Client: The target is the two-component-system connector protein AriR from Cronobacter.

Target sequence: MSPITSETAISVALPDAALADYFHRAGDKLAQEAALLGQIVQSMVSDGAALTHKTIIQQLLDELETTKDVAMGDVIRRTLGIVVDHTLDDR

Starting minibinder: SREAEIARLKDKIAFLKMLINKVREGVREAGEEGDARRFEELSSILQAFENRLARIQRKLAPLQ

Here is the predicted structure of the unmutated complex.
């Protein structure tokens, strides 16, 4: 089984190329957010789950509810904001 | 601690309210534009946020 980077998982699985491009252009500035989203996307693909803005948002909300680590909470909130903003901008 | 839990829940509530306001504006705009597919998508997302907010508010209430 080959490891897949967070940016690769986002690029391969998401129909939203703008979101993947956003993380690619941000590089190290959003590395933790990209890693989190990549892990979520990869997990959902493995489970055969539908990949939509809504399903990704629901999973991020679940992560936010369960985390107690302040730093991880900040990462989750930032990631969720990015996904929502791209959902609202995607016409 | 109890105080830390209250603070965490309040932070989540404030964050969710901010996102709800954004999505509500998106729903309103989609309705004005007659974009039914977008209206339905954003309304479904809005409902998910509102359900989560209500759950967190119920969790917070007995702690105060």

Consultant: All structures and binding effects here come from computation, not from measurement.

Client: The first variant changes binder Arg8 to Lys and Lys22 to Arg, both on helix 1. Arg8 lies near the target's like-charged Lys68, and Lys22 forms a salt bridge with its Asp85. How does it stack up against the parent, our starting design?

Consultant: Far behind in predicted binding. No reliable bound arrangement emerges, although both mutations preserve charge, and neither can be blamed individually.

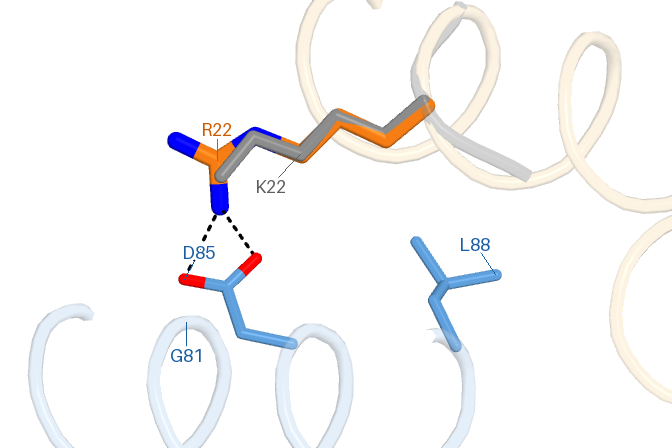
Lys22 to Arg, with the old side chain gray, the new one orange, and target Gly81, Asp85 and Leu88 blue. Dashes in these pictures mark polar contacts in a single prediction; some don't hold up in repeat predictions, and the text doesn't count them.

Client: On binder helix 2, Ile45 rests against target Lys54 and Ile57. Does Ile45 to Trp make a better binder?

Consultant: No, it is predicted to be much poorer, with no dependable placement on the target. The indole is probably too large for the space isoleucine fills.

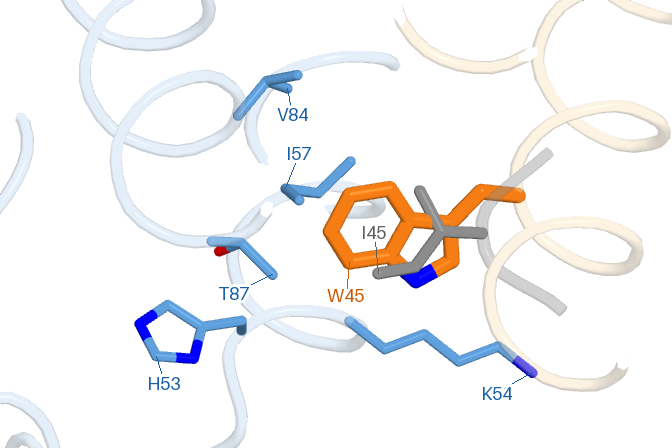
Ile45 to Trp among target His53, Lys54, Ile57, Val84 and Thr87.

Client: Rate Phe49 to Trp. This helix 2 ring sits against target Ile57, Leu61 and Val84.

Consultant: Very harmful, by prediction, and the binding arrangement becomes uncertain. That hydrophobic patch seems to fit a single ring better than a fused pair.

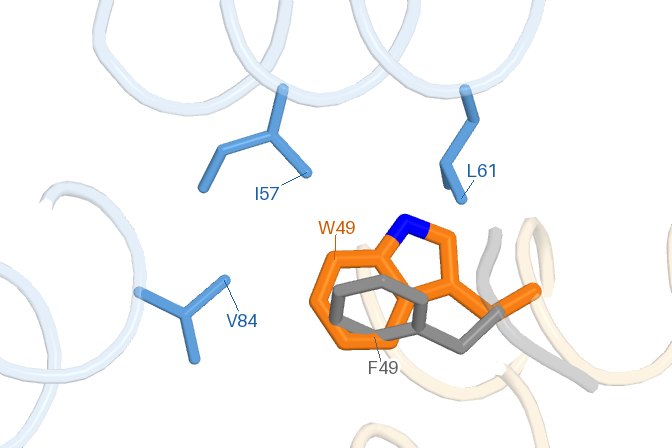
Phe49 to Trp beside target Ile57, Leu61 and Val84.

Client: Ser44 on helix 2 touches target Lys54 and hydrogen-bonds to it. Does Ser44 to Tyr leave the target bound more firmly?

Consultant: No, far less firmly in the prediction, which finds no convincing complex. A bulky ring may crowd the target where serine fits easily.

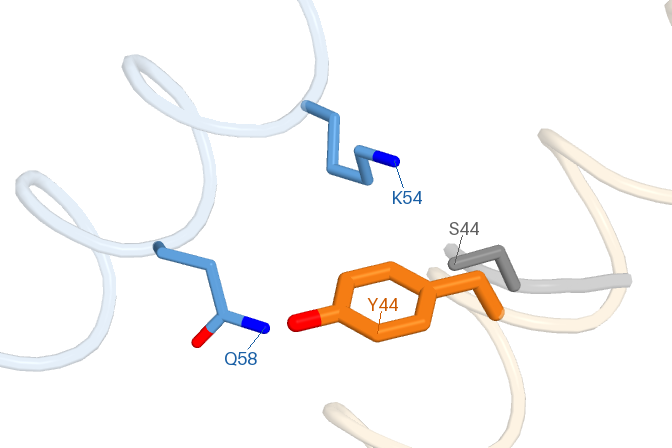
Ser44 to Tyr near target Lys54 and Gln58.

Client: State how Phe15 to Asp with Ile45 to Leu alters the interaction. Phe15, on helix 1, contacts target Leu64, Arg77 and Leu80, while Ile45 meets target Lys54 and Ile57.

Consultant: The computed interaction is greatly diminished, leaving no trustworthy geometry. A carboxylate beside leucines could be costly, as could different branching at position 45, but the effects cannot be separated.

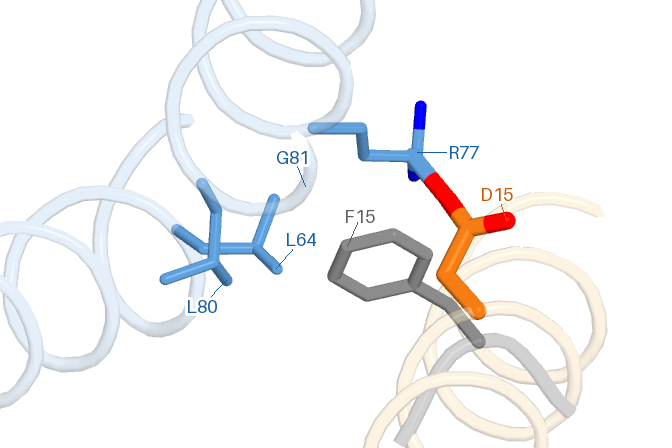
Phe15 to Asp beside target Leu64, Arg77 and Leu80.

Client: Back to the binder ring against target Ile57, Leu61 and Val84: how does Phe49 to His compare with the parent?

Consultant: It is predicted to fall far behind, without a well-defined complex. Histidine is smaller and more polar. Taken with tryptophan, this suggests the patch needs both phenylalanine's size and its hydrophobicity.

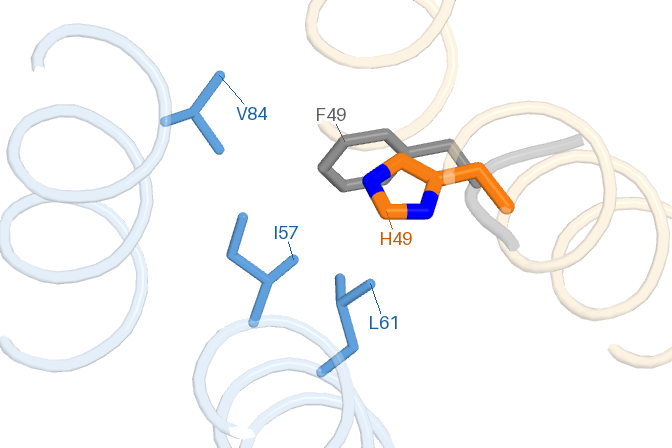
Phe49 to His with target Ile57, Leu61 and Val84.

Client: Next come Lys22 to Glu, Glu33 to Thr and Ala48 to Leu. On helix 1, Lys22 and Glu33 form salt bridges with target Asp85 and Arg91, respectively. On helix 2, Ala48 grazes target Gln58. Is this a better binder?

Consultant: No, a much poorer one is expected, and its placement is unresolved. Plausibly, Glu22 repels target Asp85 and Thr33 forfeits a charge pair, though the larger Leu48 could also contribute.

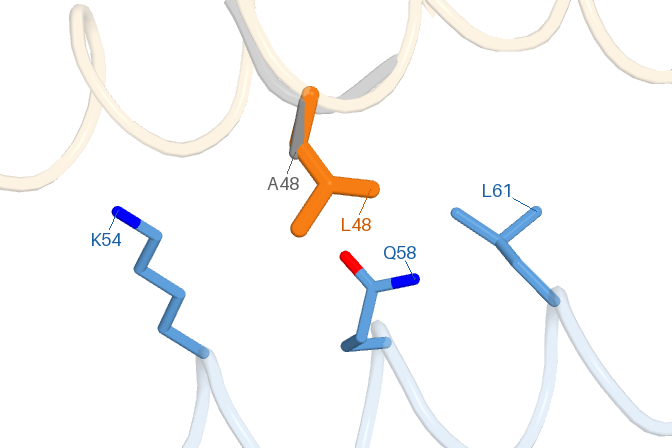
Ala48 to Leu near target Lys54, Gln58 and Leu61.

Client: Arg38 on helix 2 hydrogen-bonds to the target backbone at Thr87, Leu88 and Asp90, leans on Leu88, and lies near the target's positive Arg91. Rate Arg38 to Ser.

Consultant: Most likely harmful, the prediction says. Ser38 touches target Arg91, but the backbone bonds disappear, and binder Leu19 loses contact with target Leu80. Serine is probably too short to reach that backbone.

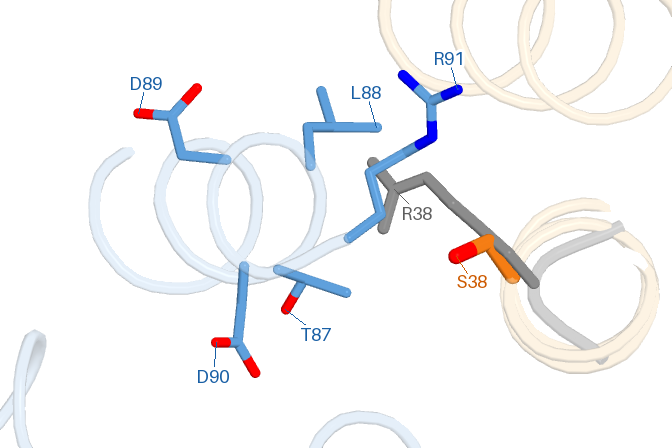
Arg38 to Ser beside target Thr87 through Arg91.

Client: Glu41 on helix 2 only brushes target His53 and Thr87. Is the target held more firmly with Glu41 to Asp?

Consultant: No, much less firmly as modelled, with no reliable bound structure. Such light contacts do not explain so large a loss.

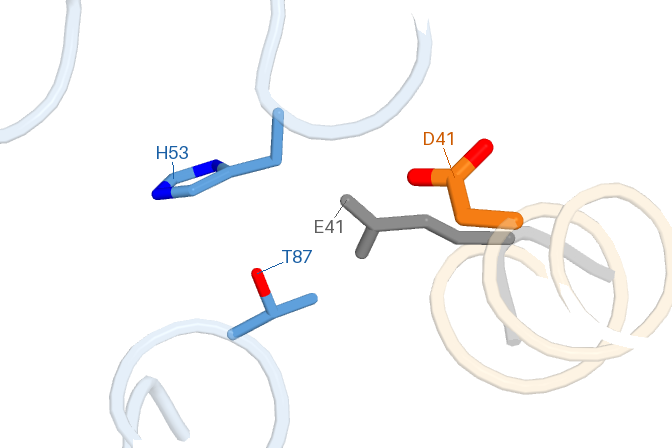
Glu41 to Asp near target His53 and Thr87.

Client: State the effect of Asp11 to Arg, Arg38 to Gln and Arg52 to Met together. Asp11 on helix 1 skims target Arg77, and Arg38 holds the target's C-terminal backbone. Arg52 on helix 2 contacts target Leu61, hydrogen-bonds to its backbone, and pairs with target Asp62 and Glu65.

Consultant: The predicted interaction is essentially unaltered in strength, so the starting design remains the parent. Arg11 sits near like-charged target Arg77. Gln38 bonds to the backbone of target Thr87 and touches Arg91, while Met52 lies against target Leu61, Leu64 and Glu65. Binder Arg8 and Lys12 also gain contacts with the target loop. Gains may be offsetting losses.

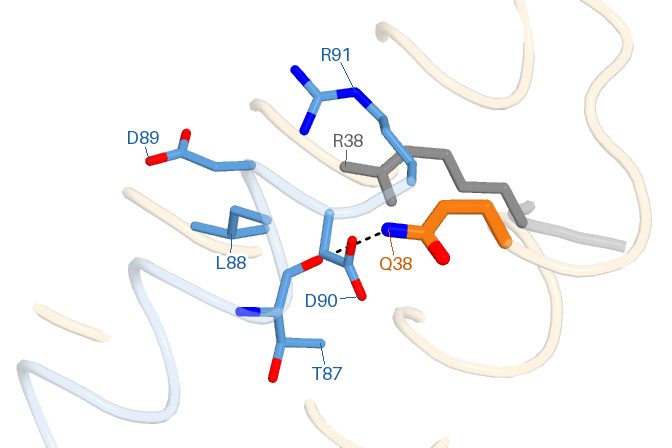
Arg38 to Gln beside target Thr87 through Arg91.

Client: How does Lys12 to Glu with Phe15 to Ser stack up? Lys12 on helix 1 rests on target Leu64 and hydrogen-bonds to the backbone there and at Glu65. Phe15 covers target Leu64, Arg77 and Leu80.

Consultant: Ahead in predicted binding, so it becomes the parent. Both new residues make only faint contact, but binder Phe49 now reaches target Leu80, and binder Arg8 is no longer close to target Lys68. A shift in seating might help, since the local contacts do not explain the gain.

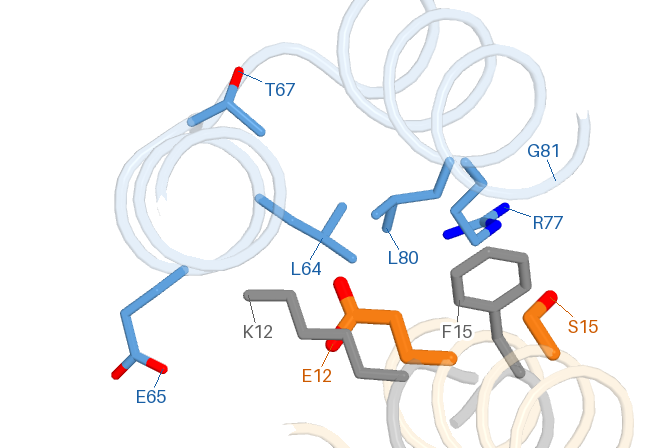
Lys12 to Glu and Phe15 to Ser with target Leu64, Glu65, Arg77 and Leu80.

Client: In this parent, Arg38 bonds to the target backbone at Thr87, Leu88 and Asp90 and presses against Leu88 and Arg91. Does Arg38 to Gln alone give a better binder?

Consultant: No, a far poorer one by prediction. Gln38 keeps only the bond to target Thr87, probably lacking the reach and donors for the rest. The earlier variant containing it may have been cushioned by its other mutations or its different parent.

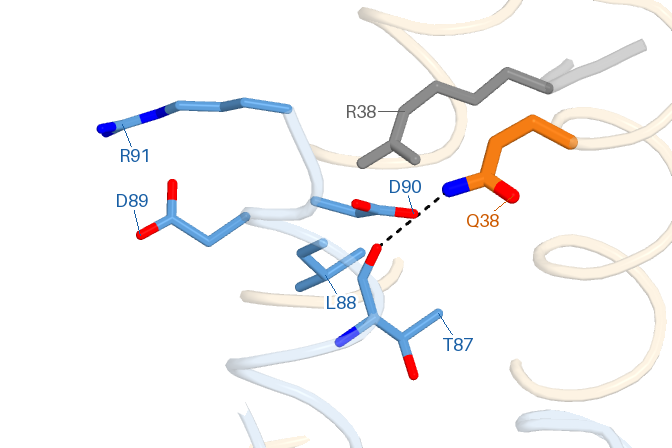
Arg38 to Gln with target Thr87, Leu88, Asp90 and Arg91.

Client: Rate Arg38 to Trp, replacing that same backbone-binding arginine.

Consultant: Strongly harmful, as computed. Trp38 lies against target Thr87, and binder Glu41 picks up target Lys54, but the backbone bonds are gone. Bulk apparently cannot replace arginine's hydrogen bonding.

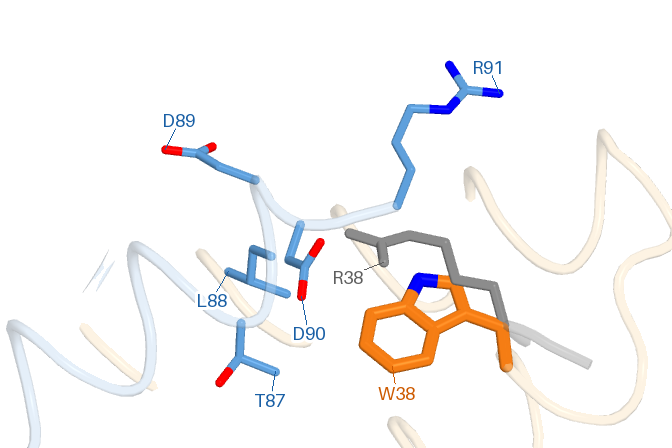
Arg38 to Trp beside target Thr87 through Arg91.

Client: Binder Ser15 hardly reaches target Arg77. Does Ser15 to Phe leave the target more firmly bound?

Consultant: Yes, more firmly in the prediction, and this is the new parent. The ring settles against target Arg77 and Leu80, likely burying surface that serine leaves exposed. Only Glu12 now differs from the start, which points to Lys12 to Glu as the helpful half of the earlier pair.

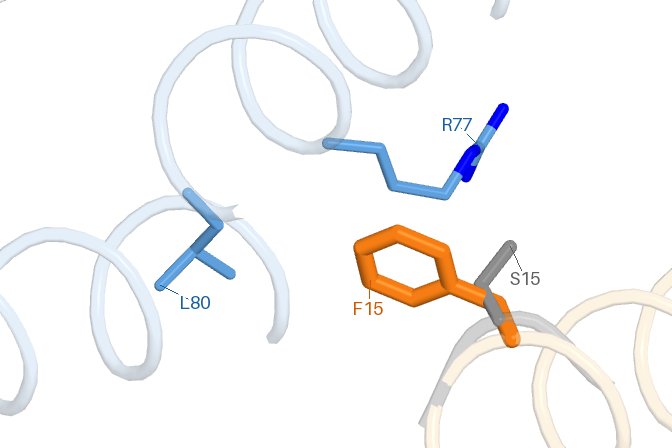
Ser15 to Phe with target Arg77 and Leu80.

Client: State how Glu12 to Lys, Ser44 to Gly and Arg52 to Thr alter the interaction. Here Glu12 contacts target Leu64, Ser44 touches and hydrogen-bonds to target Lys54, and Arg52 meets target Leu61 and pairs with Glu65.

Consultant: The modelled interaction is enhanced, and all three carry forward. Lys12 bonds to the target backbone at Leu64, Glu65 and Thr67. Gly44 scarcely meets target Lys54, and Thr52 retains target Leu61. Binder Leu16 gains target Leu64, while binder Arg8 touches target Lys68 despite their like charges. Smaller side chains on helix 2 may let the binder seat better.

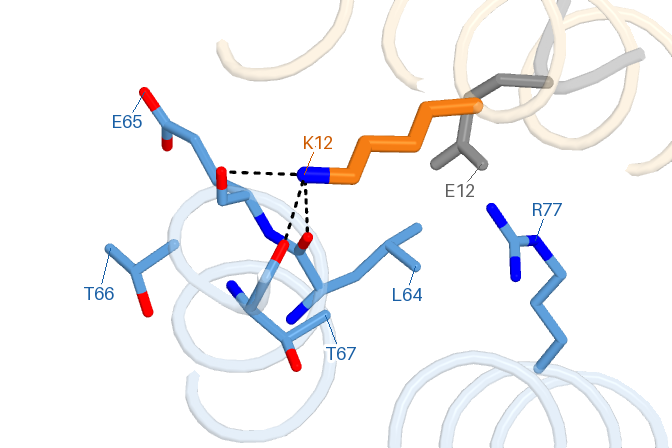
Glu12 to Lys near target Leu64, Glu65 and Thr67.

Client: Binder Glu41 now just grazes target His53. How does Glu41 to His stack up against the parent?

Consultant: Roughly level in predicted binding, so Glu41 stays. His41 lightly brushes target His53, Lys54 and Thr87, and binder Arg38 loses its bond to Thr87. Negative charge seems unnecessary here, and the aspartate result remains unexplained.

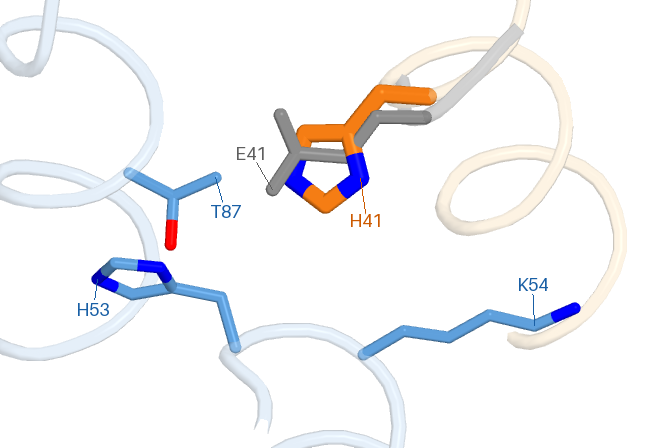
Glu41 to His near target His53, Lys54 and Thr87.

Client: Which design ranks best overall?

Consultant: The variant combining Lys12, Phe15, Gly44 and Thr52: SREAEIARLKDKIAFLKMLINKVREGVREAGEEGDARRFEELSGILQAFENTLARIQRKLAPLQ

Its predicted binding is far better than the starting design's, and its interface is modelled with confidence. The only net mutations are Ser44 to Gly and Arg52 to Thr, so that gain belongs to the pair, with their separate shares unknown.

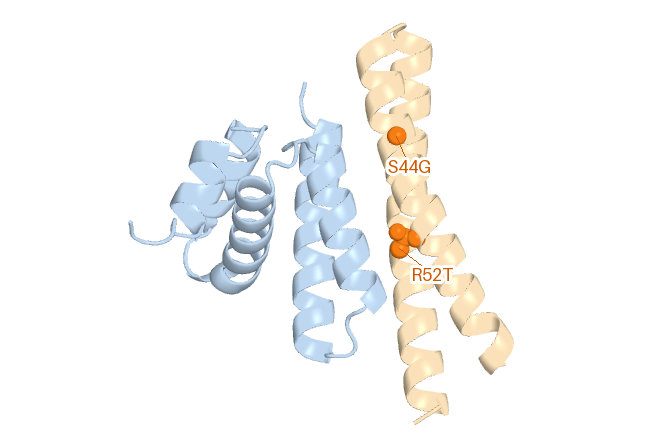
The whole final complex, with the target pale blue, the binder pale orange, and side chains differing from the start as orange spheres.

Client: What does this target want from a binder?

Consultant: The predictions favor a closely fitted hydrophobic center. Binder Phe49 covers target Ile57, Leu61, Leu80 and Val84, with Ile45 against target Lys54 and Ile57. Binder Leu16, Leu19 and Leu42 extend that surface, and position 15 prefers phenylalanine to serine.

Around it, they favor Arg38 for hydrogen bonds to the target's C-terminal backbone, and small residues at 44 and 52 together. The best design also pairs binder Lys22 with target Asp85, Glu33 with target Arg91, and Arg55 and Lys59 with target Glu65, although no variant isolates those salt bridges. Position 12 accommodates lysine or glutamate.

They disfavor large aromatics at 44 and 45, tryptophan or histidine at 49, aspartate at 41, and replacing Arg38 alone with serine, glutamine or tryptophan.